The target was RsmD, a 16S rRNA (guanine(966)-N(2))-methyltransferase from Bacillota. The site was a hydrophobic helix end and the loop following it, bordered by charged side chains. All structures and binding effects here were computed, and none were measured.

Target sequence: MSQPRVIGGIAKGKRLKTRNVKHLRPATDFVKEALFNILMLCVPGSRFLDLFAGTGSIGIEALSRGADKVCFVERDPLNVKLIKENLQITGFSEQAEIYTKDVFQALNLIHQKEYQFDIIFVDPPFRQGLLVPTVEKIWELRILAAGGCIITRSAKGEKNHFSKQPHREERYGDSILHFFKYN

Starting minibinder, 94 residues: SKEKKERIEKLEEELQEEVQELYDKYKERIKKGETKLDKEDLEKFLEELKEKYFDKPSEEMKKQYEKAKESGDFEDVLKLFALIRKNLRKEAEE

Predicted structure:
């Protein structure tokens, strides 16, 4: 299995470091390409939040495609080390902010800093019951900017009962992407 | 001020709509990798952006505007869009 890579943008083709952990399953190149084709006009100049960031693959793709700044949230220090290395490999360290914290702690801190995001990506470990509480917290803290979008990734067949309905659903292999916005 | 922030948010929304409209016109060509736009459409679009968004342009904005005009490439329009968006947000924070 080849290392994940940056699919598009100014860092296209750069290989990203990863580690082999049972529960660390980043979005495939196919899912990344599909996601960022949908987000083509949203990403340039955006403030992007990568929750459950893993190796930083999604947030780094956003930076490569012109995001202004990405905040990465990842609680595992070994994954944070990979995020930092991957930011160095791609040259985006100055456009990144990293929170080595549990997502709920990070969201509270982000709220206290009065940060707003145009795009919030929510990709927790599948079927661990983290998706709905995280999305609900995002709504509660009002950290999504006007015109912004929350994107979740979940497993095919996973049941999630969101209080607000997604406006768009896309299926890519074993992944389901849901898109949420203000009405 | 609050009024200033709301005005700038509206301007950013309009910018996104304008770029979306241009994209939609050329969507099928852009998907095929044919990202060069018709010269007349591009010049009209860029002039409208300049008239509306270049009150206090950054040096990067000016340079990218000329690059987009010379290249005729939608990718350069996206880079200009990103810079205008950033400039508007900087103004909102003043």
């Amino acid at each position: 299995m080849s290392q994940p890579r940056v699919i598009g943008g100014i860092a296209k083709g750069k290989r990203l470091k990863t580690r082999n952990v049972k529960h660390l399953r980043p979005a495939t190149d196919f899912v990344k390409e599909a996601l960022f084709n949908i987000l083509m006009l949203c990403v340039p100049g955006s403030r992007f939040l990568d929750l459950f960031a893993g190796t930083g693959s999604i947030g780094i793709e956003a930076l490569s495609r012109g995001a202004d700044k990405v905040c990465f949230v990842e609680r595992d220090p070994l994954n944070v080390k990979l995020i930092k290395e991957n930011l160095q490999i791609t040259g985006f360290s100055e456009q990144a902010e990293i929170y080595t914290k549990d997502v709920f702690q990070a969201l509270n801190l982000i709220h206290q800093k009065e940060y707003q995001f145009d795009i919030i990506f929510v990709d927790p470990p599948f079927r661990q019951g983290l998706l709905v509480p995280t999305v609900e917290k995002i709504w509660e803290l009002r950290i999504l900017a006007a015109g912004g979008c929350i994107i979740t990734r979940s497993a095919k067949g996973e049941k999630n009962h969101f209080s607000k309905q997604p406006h768009r659903e896309e299926r890519y292999g074993d992944s389901i992407l849901h898109f949420f916005k203000y009405n | 001020s609050k009024e200033k922030k709301e005005r700038i948010e509206k301007l950013e929304e309009e910018l996104q709509e304008e770029v979306q409209e241009l994209y939609d016109k050329y969507k099928e060509r852009i998907k095929k990798g044919e990202t060069k736009l018709d010269k007349e459409d591009l010049e009209k679009f860029l002039e409208e952006l300049k008239e509306k968004y270049f009150d206090k342009p950054s040096e990067e904005m000016k340079k990218q505007y000329e690059k987009a005009k010379e290249s005729g490439d939608f990718e350069d329009v996206l880079k200009l869009f990103a810079l205008i968006r950033k400039n508007l947000r900087k103004e909102a924070e003043e």

At the start, binder Q20 and Y23 in helix 1 and F74 in helix 4 gathered around target L41, with Y23 also reaching target M40. Further along helix 4, F81 and A82 rested on target P44. Binder R85 hydrogen-bonded to the target backbone at C42 and P44 and lay against G45 and S46. Salt bridges joined binder R85 and R89 to target D118, and binder K86 to target D68.

The first variant changed binder Q to I at position 20 and Y to K at position 23. Its predicted interface was far less stable, and no reliable placement emerged. Both original residues had covered target L41, so exchanging an aromatic ring for a charge may have spoiled a hydrophobic contact.

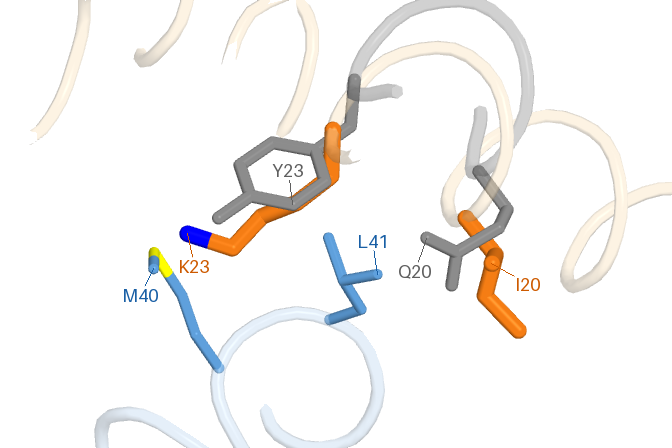
Binder Y23K and Q20I beside target M40 and L41, with old side chains gray, new ones orange and target residues blue. In every panel, a dashed line is a polar contact in that particular model; the text counts only contacts that most of the models share.

Changing Q to M at position 20, A to I at 82 and R to Q at 89 brought a large loss of predicted affinity. The binding mode became uncertain. Isoleucine may have crowded target P44, and neutral glutamine could not replace the salt bridge to target D118.

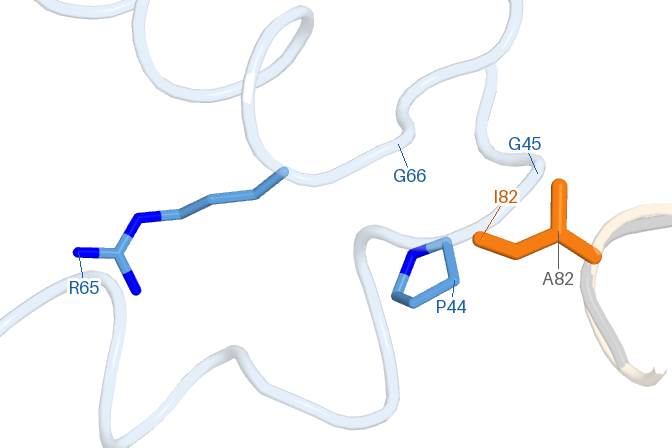
Binder A82I, overlaid on the earlier pose, near target P44, G45, R65 and G66.

Substituting A to K at position 82, R to E at 85 and R to D at 89 was predicted to weaken binding greatly. No convincing complex formed. Both arginines had paired with target D118, and acids in their place would probably repel it.

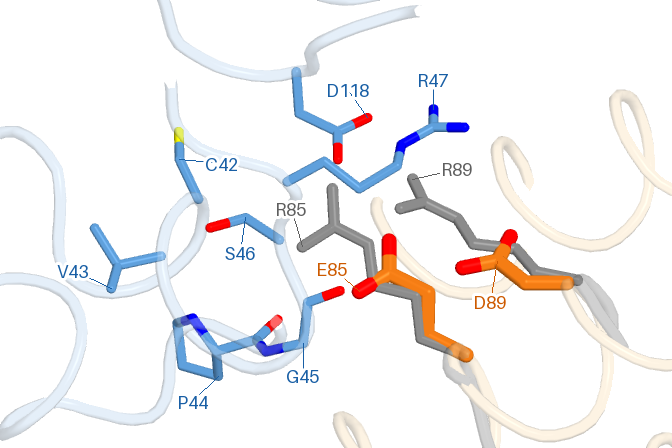
Binder R85E and R89D, overlaid on the earlier pose, near target C42 through R47 and D118.

The variant with Q to W at position 16, R to H at 85 and R to D at 89 was modelled as a much weaker binder. Its position was unresolved. Q16 in helix 1 had only grazed target L41, so losing the arginines' hydrogen bonds and salt bridges seemed the likelier cause.

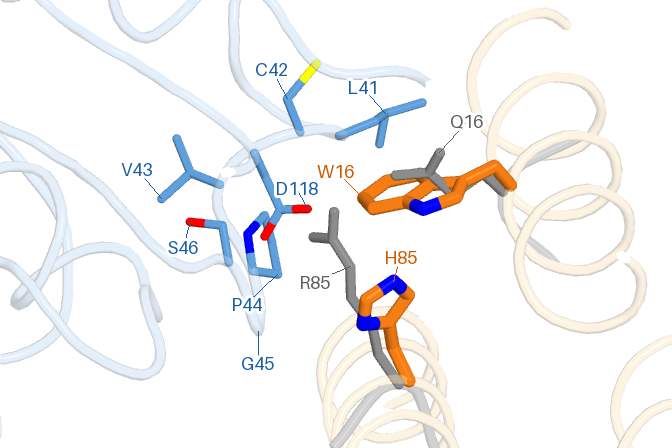
Binder R85H and Q16W, overlaid on the earlier pose, near target L41 through S46 and D118.

Judged against the running best, still the starting design, Q to F at position 16, Q to K at 20 and R to Y at 89 sharply diminished predicted binding. No dependable pose remained, perhaps because lysine brought charge beside target L41 while tyrosine gave up the ion pair with target D118.

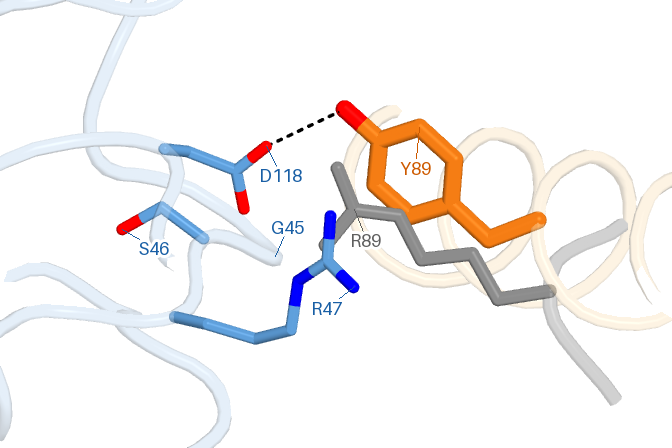
Binder R89Y near target G45, S46, R47 and D118.

After V to I at position 19, L to A at 49 and K to I at 86, the predicted interface was more stable. Binder position 86 lost its salt bridge, but isoleucine lay against target G45 and D68, and binder E93 gained a salt bridge to target R47. Position 19 in helix 1 still only brushed target L41, and position 49 in helix 2 had no lasting contact. Nonpolar packing at 86 was thus a plausible, though unisolated, explanation. All three substitutions were carried forward.

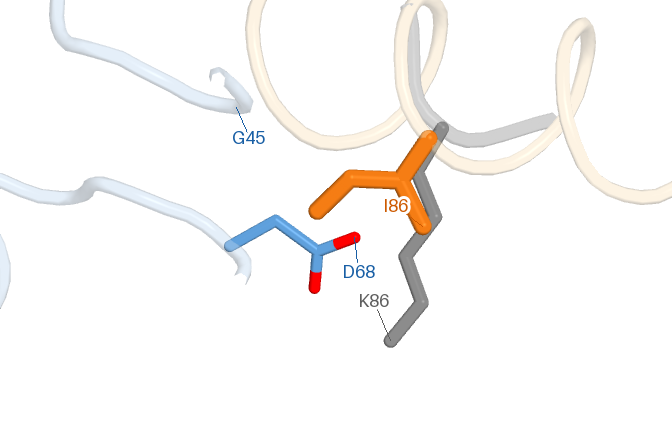
Binder K86I beside target G45 and D68.

Changing E to Y at position 9, L to A at 78 and F to D at 81 gave a steep drop in predicted affinity. The binder could not be placed reliably. E9 in helix 1 had scarcely met target A146, but L78 and F81 in helix 4 had covered target P44. A methyl group and a carboxylate probably made poor partners for its nonpolar ring.

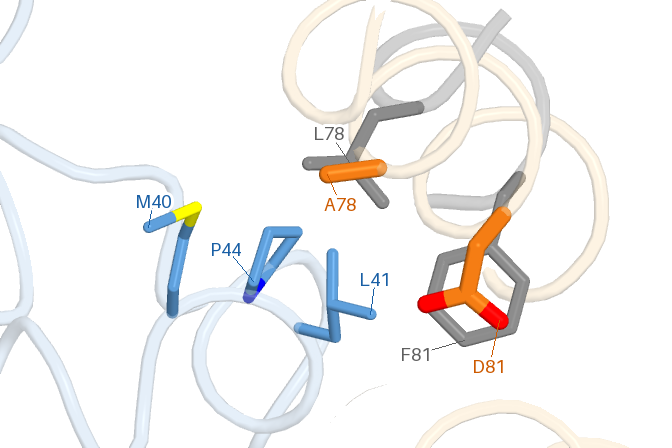
Binder L78A and F81D near target M40, L41 and P44.

Substituting Y to L at position 65 and A to G at 82 was predicted to strengthen binding. Position 65 in helix 3 made no persistent contact before or after. Glycine only skimmed target P44 and G45, where alanine had pressed on P44. Meanwhile binder L78 gained contact with target L41, and binder E93 lost its salt bridge. Removing the methyl group may have let helix 4 settle better, although a contribution from L65 remained possible. Both substitutions joined the running best.

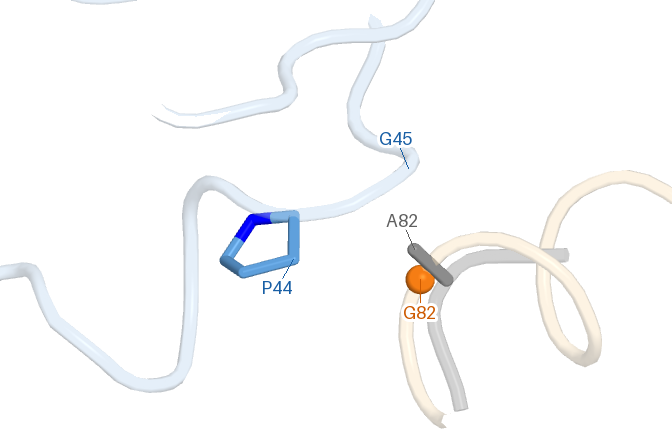
Binder A82G beside target P44 and G45.

The variant with F to L at position 81, G to K at 82 and R to K at 89 appeared far weaker when modelled, with no trustworthy pose. Leucine offered target P44 less surface, K82 may have crowded it, and K89 kept the charge but lacked arginine's reach toward target D118.

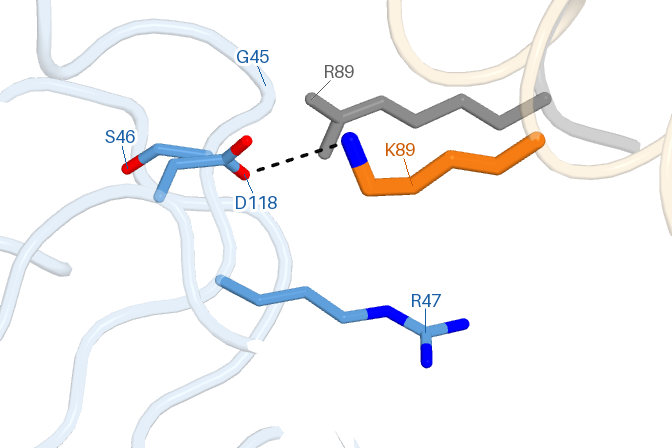
Binder R89K near target G45, S46, R47 and D118.

Against the running best, Y to R at position 23 and F to I at 74 greatly reduced predicted binding. R23 kept contact with target L41 but lost M40, while I74 hardly reached L41. Binder I30 now met that leucine, but binder Q20 left it, and binder L78 and F81 came off target P44. The aromatic pair may have helped seat the whole interface.

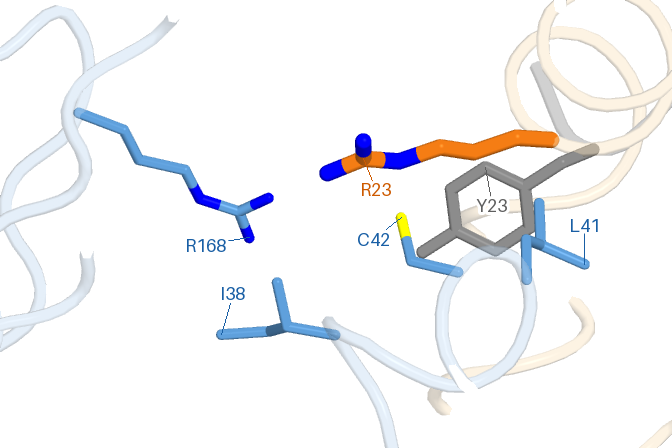
Binder Y23R, with the old binder overlaid on the new pose, near target I38, L41, C42 and R168.

After Y to N at position 23 and I to R at 86, the computed interface was much less stable, and its geometry was uncertain. Small, polar asparagine probably could not cover target M40 and L41, and arginine may have fitted target G45 less well than isoleucine.

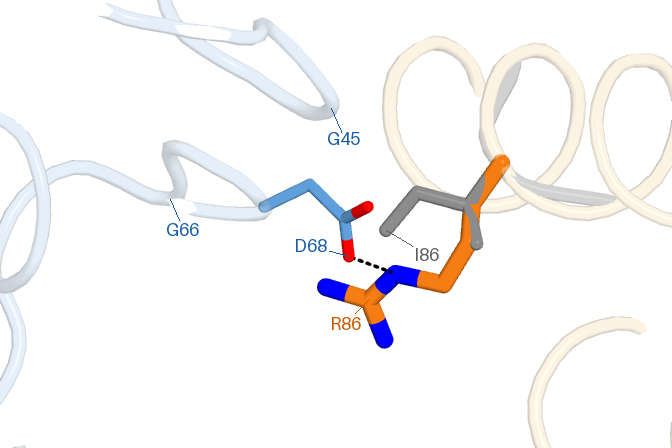
Binder I86R near target G45, G66 and D68.

Changing F to L at position 74 and I to W at 86 caused a large predicted affinity loss and left no credible placement. Staying hydrophobic was apparently not enough: leucine may have been too short for target L41, or tryptophan too bulky beside target G45 and D68.

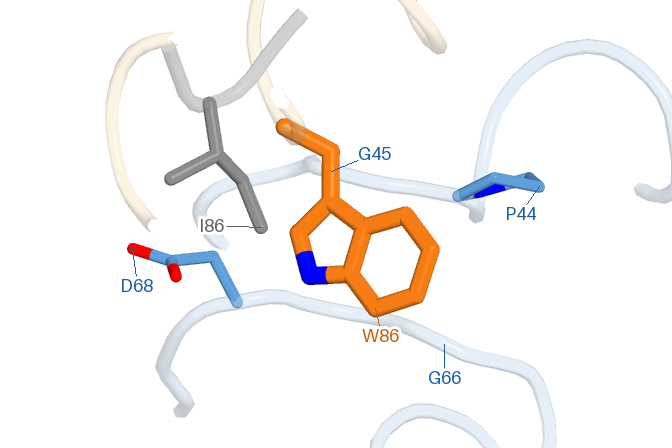
Binder I86W near target P44, G45, G66 and D68.

Substituting F to V at position 74, F to W at 81 and R to K at 85 was predicted to weaken binding severely. V74 and W81 held no steady contacts, and binder Q20 and L78 left target L41 and P44, respectively. K85 still hydrogen-bonded to target P44 but lost C42, S46 and D118, suggesting that arginine's branched head mattered beyond its charge. A new hydrogen bond from binder R89 to the target G45 backbone did not compensate.

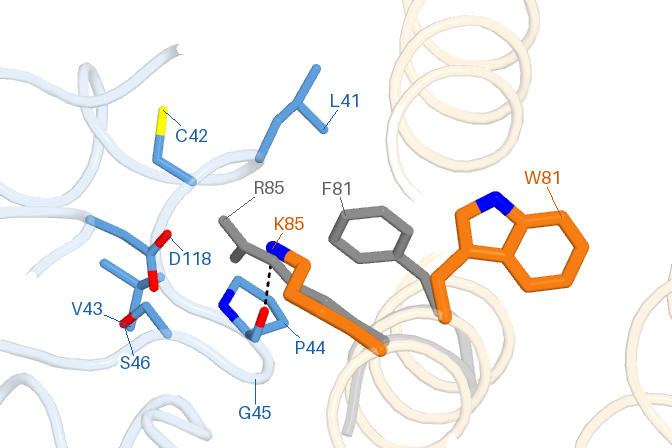
Binder R85K and F81W near target L41 through S46 and D118.

The variant with L to E at position 11, E to P at 59 and F to Y at 81 was modelled as binding about equally well. Positions 11 in helix 1 and 59 in helix 3 stayed without lasting target contacts. Y81 rested on target P44 as phenylalanine had, suggesting that the shared ring sufficed. These substitutions were not kept.

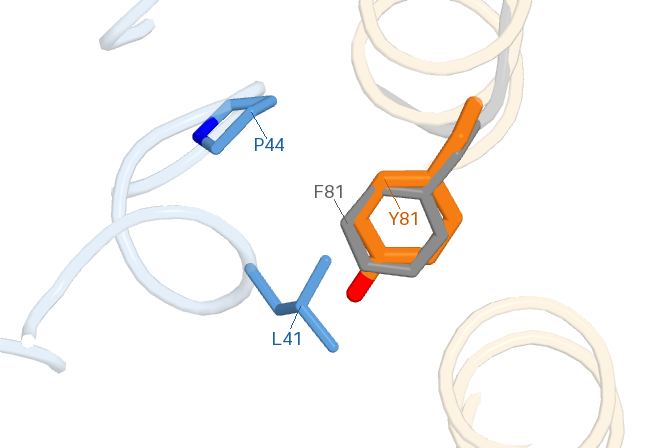
Binder F81Y near target L41 and P44.

Relative to the running best, Q to F at position 16, G to M at 82 and I to R at 86 gave much poorer predicted binding. F16 merely brushed target L41 and C42. M82 lay against target P44 and G66, and R86 traded packing for a salt bridge to target D68. Binder L78 lost target L41, so the added bulk may have shifted helix 4.

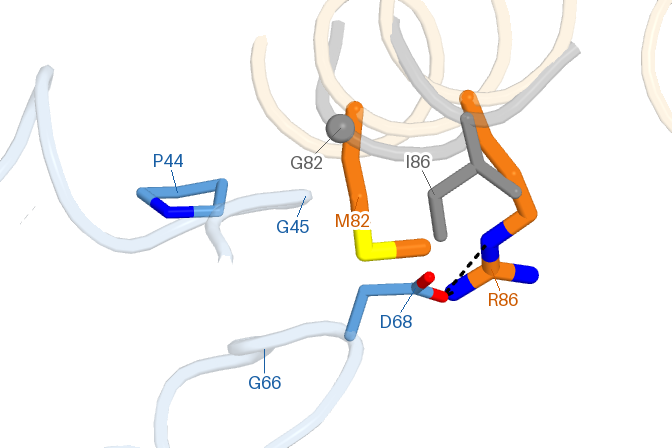
Binder G82M and I86R near target P44, G45, G66 and D68.

After G to A at position 82 and R to Y at 85, the predicted interface was far less stable, without a well-defined pose. Alanine had been tolerated earlier, which pointed to the loss of arginine's bonds to the target backbone and D118.

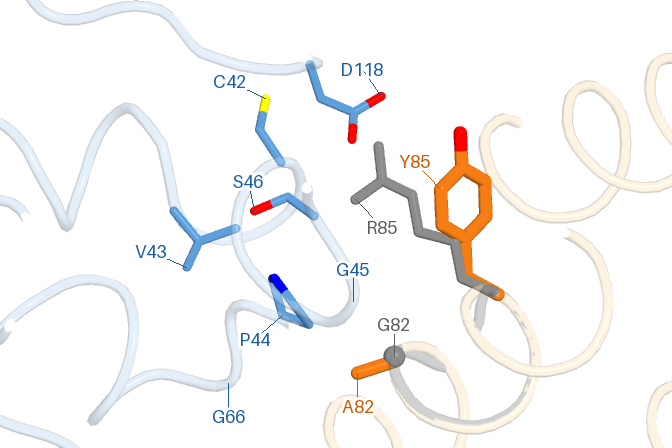
Binder R85Y and G82A, overlaid on the earlier pose, near target C42 through S46, G66 and D118.

The best design overall carried V19I, L49A, Y65L, A82G and K86I. It was predicted to bind far better than the start, with a confidently modelled interface.

Final sequence: SKEKKERIEKLEEELQEEIQELYDKYKERIKKGETKLDKEDLEKFLEEAKEKYFDKPSEEMKKQLEKAKESGDFEDVLKLFGLIRINLRKEAEE

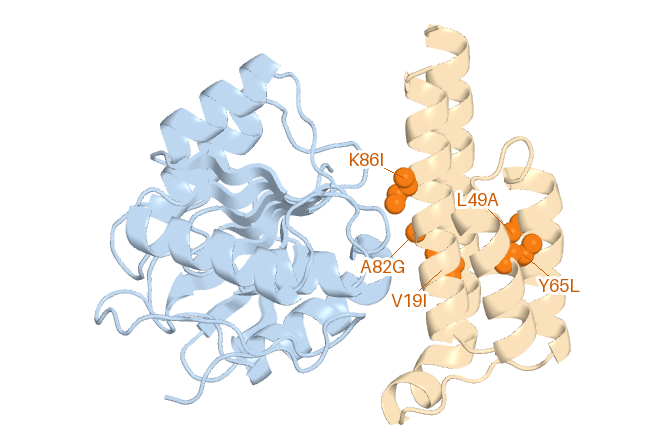
The final complex, with the target pale blue, the binder pale orange and side chains differing from the start as orange spheres.

Because substitutions always came in groups, the preference at each position remained an inference. The predictions favored aromatic binder residues Y23 and F74, together with Q20 and L78, around target M40 and L41. Against target P44, they favored L78 and either F or Y at 81. Glycine at 82 and isoleucine at 86 suited the surface around target G45. Arginine was favored at 85, where it engaged both the target backbone and D118, and at 89, where it also paired with D118 despite nearby target R47. The predictions argued against bulk at 82, R or W at 86, smaller or charged replacements for the aromatic rings, and replacing either arginine, even with lysine.